A methionine on a β-strand stands out among the many charged and polar residues of this site, which belongs to a winged helix-turn-helix domain-containing protein from Halobacteria. The binder is a nanobody, numbered sequentially rather than by an antibody scheme. All structures and outcomes here are computed estimates, not measurements.

Target: MTATQTDIHLSPTDEAILDEIDAHGRATTTLIARVIDKNEQHVRDRVKRLVEHGVLMTVAPHLYDRPEAARDYLPADEFDD

Starting nanobody: QVQLVESGGGSVQAGGSLRLSCAASGVTDDVIQLGWFRQAPGKQREFVAAIVVRNGNAYYADSVKGRFTITRDNAKNTMYLQMDSLKPEDTAVYYCNAVDNSSPYGLDHYWGQGTQVTVSS

Each candidate mutates the reference, the best binder so far, which is initially the starting nanobody.

## Candidate 1

With I to N at position 32 and A to D at position 58, the binder is predicted to bind more weakly than the reference. No reliable pose emerges. In CDR1, I32 rests against target V51 and E52, whereas A58 in CDR2 has no stable contact. Lost nonpolar packing or the added charge could be responsible.

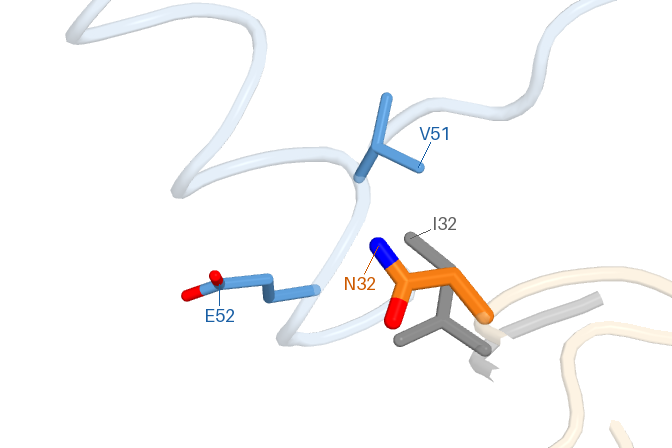
I to N at position 32 near target V51 and E52, with the old side chain gray, the new one orange and target residues blue. Only one of the repeated predictions is pictured each time, with dashes for its possible hydrogen bonds; the text counts only contacts that most of the models share.

## Candidate 2

The variant with G to P at position 106 is predicted to bind about as well as the reference. G106, in CDR3, only grazes target R44 and K48. Proline reaches target H62, but the pose shifts and binder P104 loses its backbone hydrogen bond to target Q41. Gains and losses may cancel, and the reference stays.

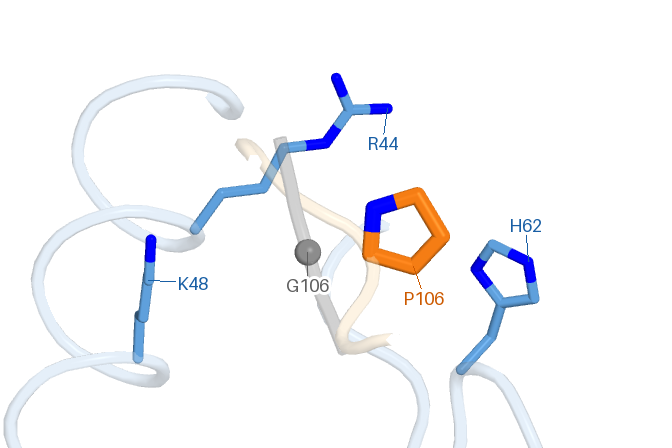
G to P at position 106, with target R44, K48 and H62.

## Candidate 3

After I to N at position 32 and L to W at position 107, the binder is expected to lose affinity. L107, in CDR3, lies against target K48, V51 and T58. Tryptophan may be too bulky there, but the pose is uncertain and the position 32 mutation could also be responsible.

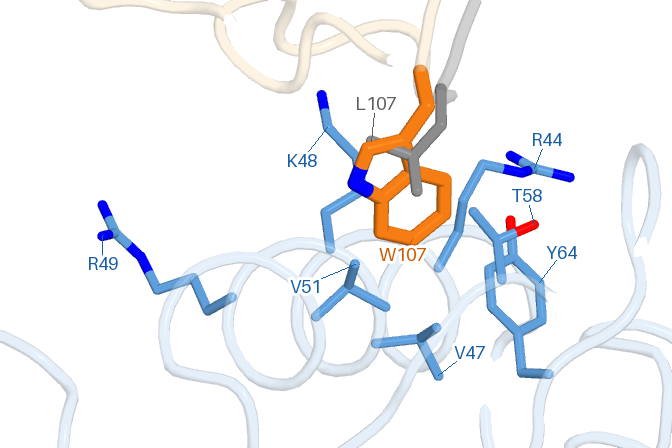
L to W at position 107, overlaid on the reference pose near target K48, V51 and T58.

## Candidate 4

With R to N at position 54 and L to Y at position 107, the modelled hold on the target is looser. R54, in CDR2, contacts and hydrogen-bonds to target H53. Asparagine may fall short of it, or tyrosine may crowd the leucine's site; no dependable pose distinguishes these possibilities.

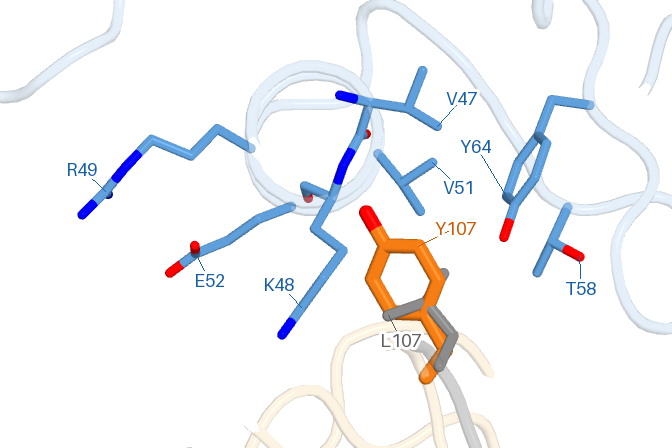
L to Y at position 107, overlaid on the reference pose near target K48, V51 and T58.

## Candidate 5

With N to Y at position 101, predicted binding is weaker. N101, in CDR3, merely brushes target K48 and E52. The variant cannot be placed confidently, so the contacts leave the loss unexplained.

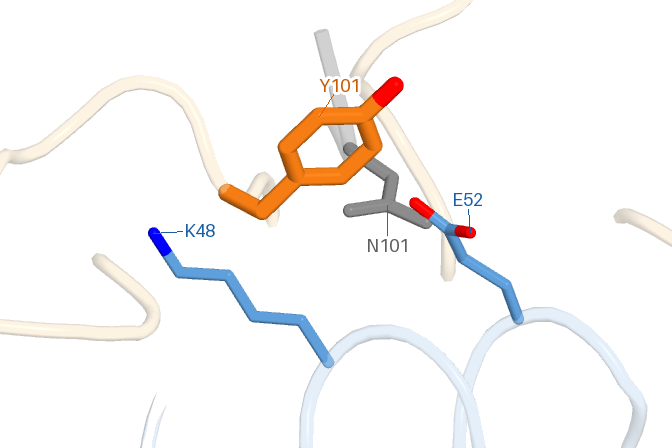
N to Y at position 101, with target K48 and E52.

## Candidate 6

The variant with I to H at position 32 and H to L at position 109 is predicted to bind worse. Its pose is unresolved. Histidine brings polarity to the contact with target V51 and E52, while leucine replaces a CDR3 ring resting on target P61. Either could matter.

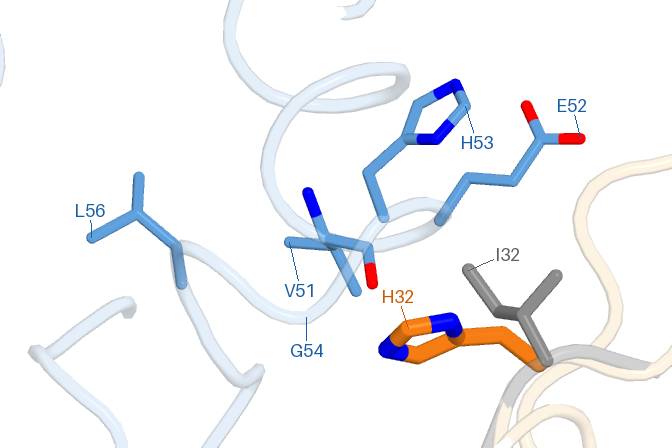
I to H at position 32, overlaid on the reference pose near target V51 and E52.

## Candidate 7

After Y to K at position 59, a loss in affinity is expected. Y59, in CDR2, covers target M57 and P67. A charged amine plausibly suits this nonpolar patch poorly, although no reliable pose shows it.

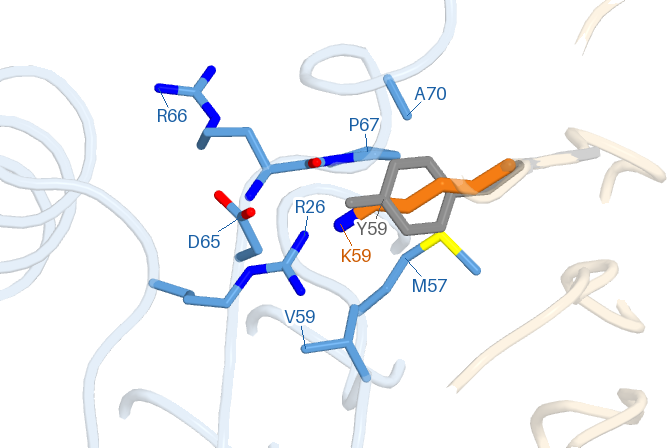
Y to K at position 59, overlaid on the reference pose near target M57 and P67.

## Candidate 8

With G to D at position 106, the modelled hold is far firmer. Where glycine offers almost nothing, aspartate forms a salt bridge with target R44, hydrogen-bonds to target T29 and H62, and lies against H62. Binder Y105 also gains a backbone hydrogen bond to target K48. A short carboxylate appears well matched to this cluster of donors, and this candidate becomes the reference.

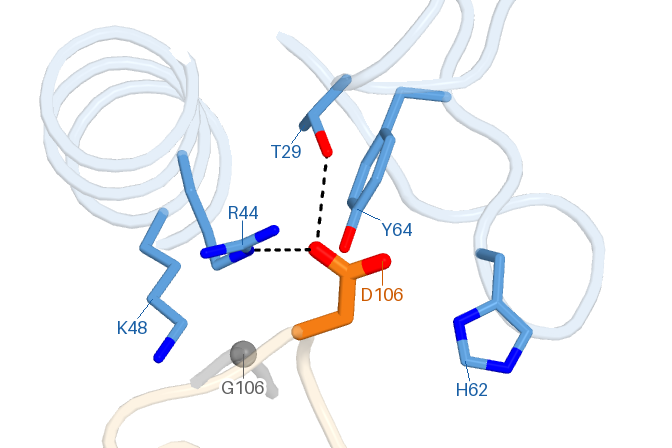
G to D at position 106, with target T29, R44 and H62.

## Candidate 9

With Q to R at position 33 and V to N at position 52, predicted binding is far weaker. Q33, in CDR1, hydrogen-bonds to the backbone of target T58, and V52, in CDR2, sits against target G54. Added length, charge or polarity may disturb these close contacts, but the pose is undetermined.

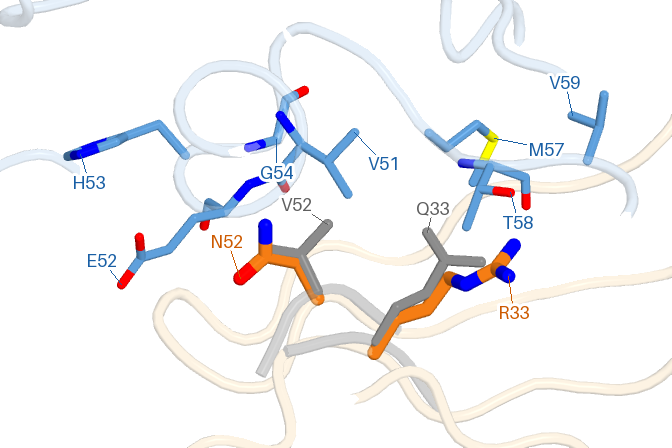
Q to R at position 33 and V to N at position 52, overlaid on the reference pose near target G54 and T58.

## Candidate 10

The variant with R to Y at position 54 is predicted to bind far worse. No trustworthy pose remains. A rigid ring probably cannot reproduce the flexible arginine's packing and hydrogen bond with target H53.

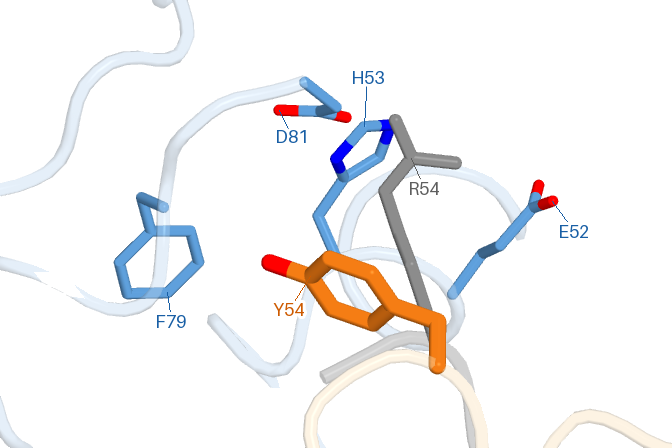
R to Y at position 54, overlaid on the reference pose near target E52 and H53.

## Candidate 11

After L to M at position 107, affinity is expected to fall. Methionine keeps the leucine's current partners, target K48, V51 and Y64. Binder F37 gains a contact with target A60 as binder H109 loses one, which does not clearly explain the decline.

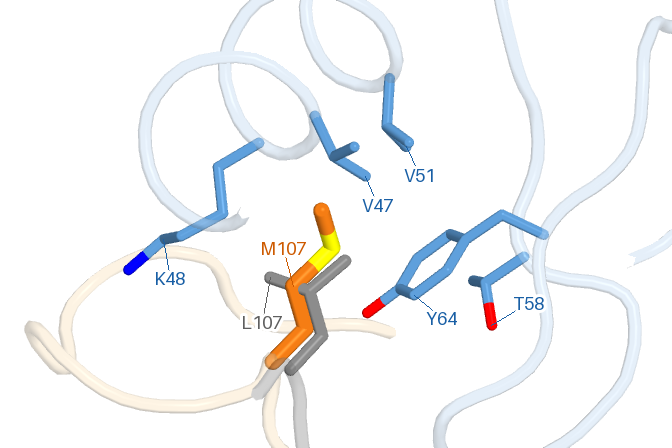
L to M at position 107, with target K48, V51 and Y64.

## Candidate 12

With Q to L at position 33 and N to Q at position 101, the modelled hold is far looser. Leucine's side chain cannot hydrogen-bond to the target T58 backbone, and glutamine lengthens a residue now lying against target K48. The pose is uncertain, and the two effects cannot be separated.

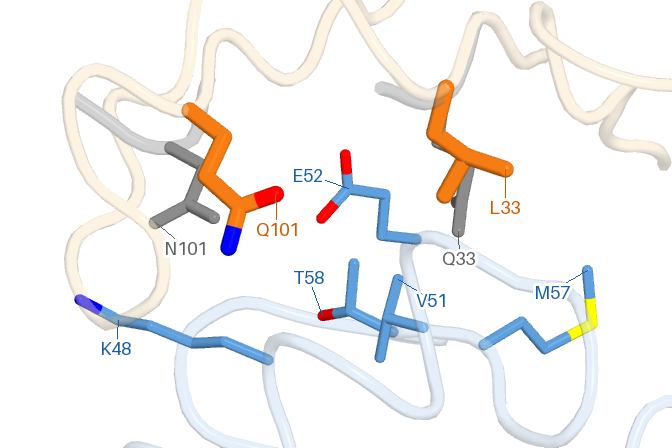
Q to L at position 33 and N to Q at position 101, overlaid on the reference pose near target K48 and T58.

## Candidate 13

With Y to G at position 59, predicted binding is about unchanged. The ring's packing against target M57, P67 and A69 largely disappears, but binder A50 meets target M57 and binder F37 meets target A60, perhaps compensating. The reference is kept.

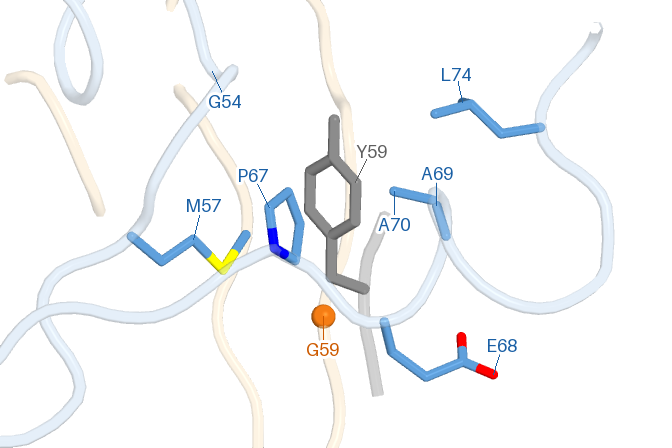
Y to G at position 59, with target M57, P67 and A69.

## Candidate 14

The variant with P to T at position 104 and D to A at position 106 is predicted to bind worse. Alanine gives up the aspartate's bonds to target T29, R44 and H62. Backbone hydrogen bonds from binder positions 104 and 105 to target Q41 and K48 also vanish. Both mutations may contribute to this thinning of CDR3's polar contacts.

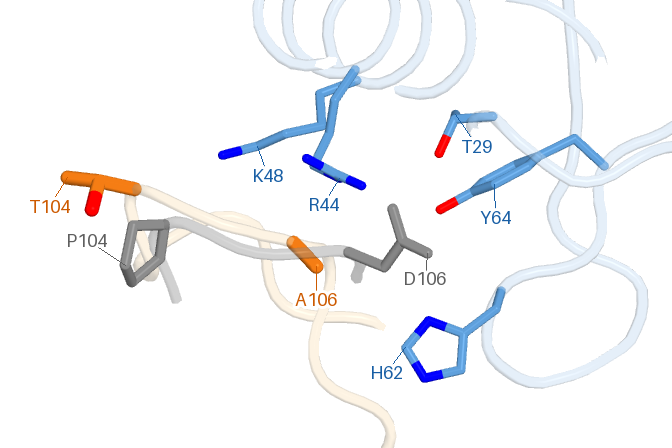
P to T at position 104 and D to A at position 106, with target T29, R44, K48 and H62.

## Candidate 15

After I to V at position 32 and L to T at position 107, a gain in affinity is expected. Valine keeps the contact with target E52 but not V51. Threonine trades leucine's packing for hydrogen bonds to target Y64, through both backbone and side chain. These may outweigh the loss of the salt bridge between binder D106 and target R44, though neither mutation is tested alone. Both enter the reference.

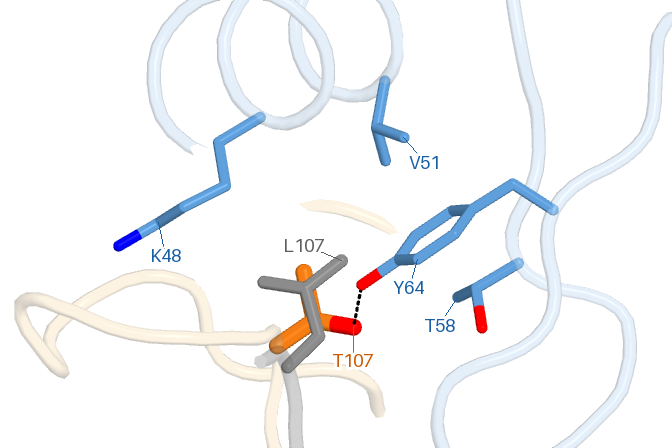
L to T at position 107, with target K48, V51 and Y64.

## Candidate 16

With V to A at position 52 and Y to G at position 59, the modelled hold is firmer. Both smaller residues scarcely reach the target, yet binder N55 and N57 gain hydrogen bonds to the backbones of target H53 and G54, respectively. Binder D62 also no longer sits near the like-charged target E68. Less bulk may let CDR2 settle closer. Glycine alone is neutral in candidate 13, which points to alanine or the combination. Both are carried forward.

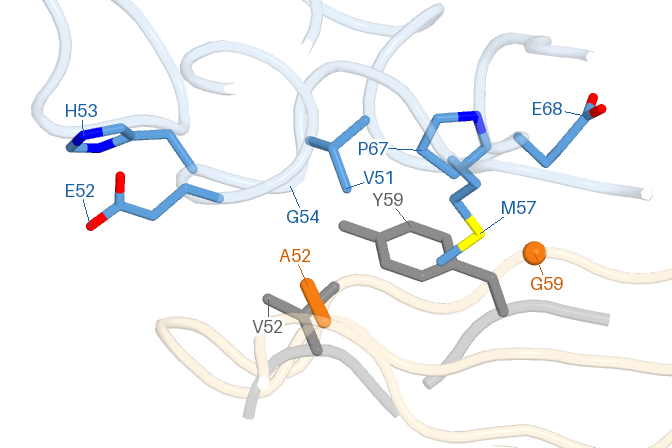
V to A at position 52 and Y to G at position 59, with target G54, M57 and P67.

## Candidate 17

With D to N at position 30 and Y to S at position 105, predicted binding roughly matches the reference, which stays. Position 30, in CDR1, makes no lasting contact either way. Serine loses the tyrosine's backbone hydrogen bond to target K48, suggesting that this bond contributes little.

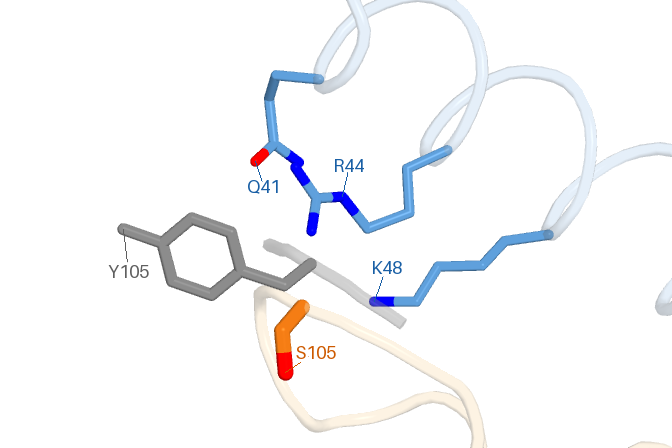
Y to S at position 105, with target Q41, R44 and K48.

## Candidate 18

The variant with N to F at position 55 and D to R at position 106 is predicted to bind far worse. Phenylalanine swaps a hydrogen bond to the target H53 backbone for packing against E52 and H53, and binder R54 loses its grip on H53. Arginine forfeits the aspartate's hydrogen bonds to target H62 and Y64 and may be repelled by target R44. Either mutation could drive the loss.

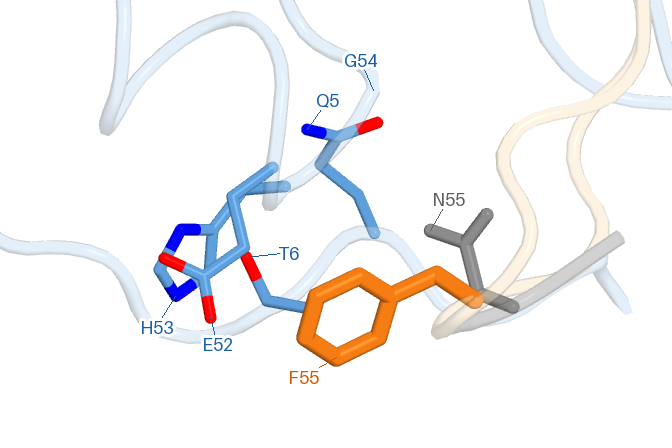
N to F at position 55, with target E52, H53 and G54.

## What the target favors

The best design is candidate 16, which differs from the start by V32, A52, G59, D106 and T107. Its predicted binding is far stronger than the start's, and its interface is modelled with moderate confidence.

Final nanobody: QVQLVESGGGSVQAGGSLRLSCAASGVTDDVVQLGWFRQAPGKQREFVAAIAVRNGNAGYADSVKGRFTITRDNAKNTMYLQMDSLKPEDTAVYYCNAVDNSSPYDTDHYWGQGTQVTVSS

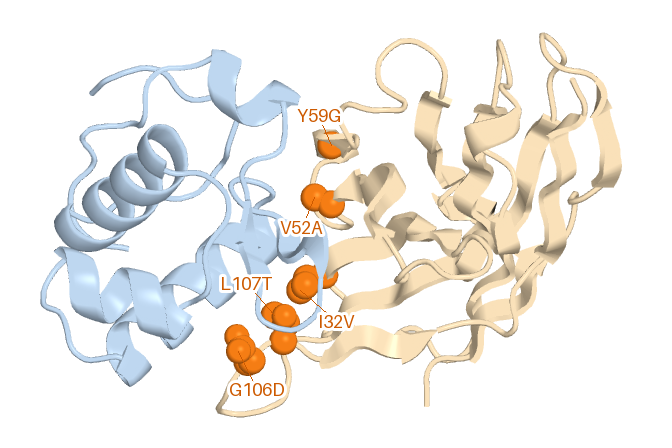
The final complex, with the target pale blue, the binder pale orange and side chains that differ from the start as orange spheres.

The predictions favor short polar side chains at binder positions 106 and 107. Aspartate at 106 gives the clearest single gain and finally bonds to target H62 and Y64, alongside threonine at 107, which also bonds to Y64. In CDR2, they favor R54 against target H53, with small residues at 52 and 59 and with N55 and N57 bonding to the target backbone. In CDR1, they favor an aliphatic residue at 32 and glutamine at 33 for the target T58 backbone. Binder F37, F47 and H109 cover the target stretch from T58 to P61, although the two phenylalanines are never varied.

The predictions disfavor tyrosine at 54 or 101, lysine at 59 and methionine at 107. Evidence from paired mutations also argues, less firmly, against polar residues at 32, replacing Q33, aromatics at 55 or 107, and alanine or arginine at 106.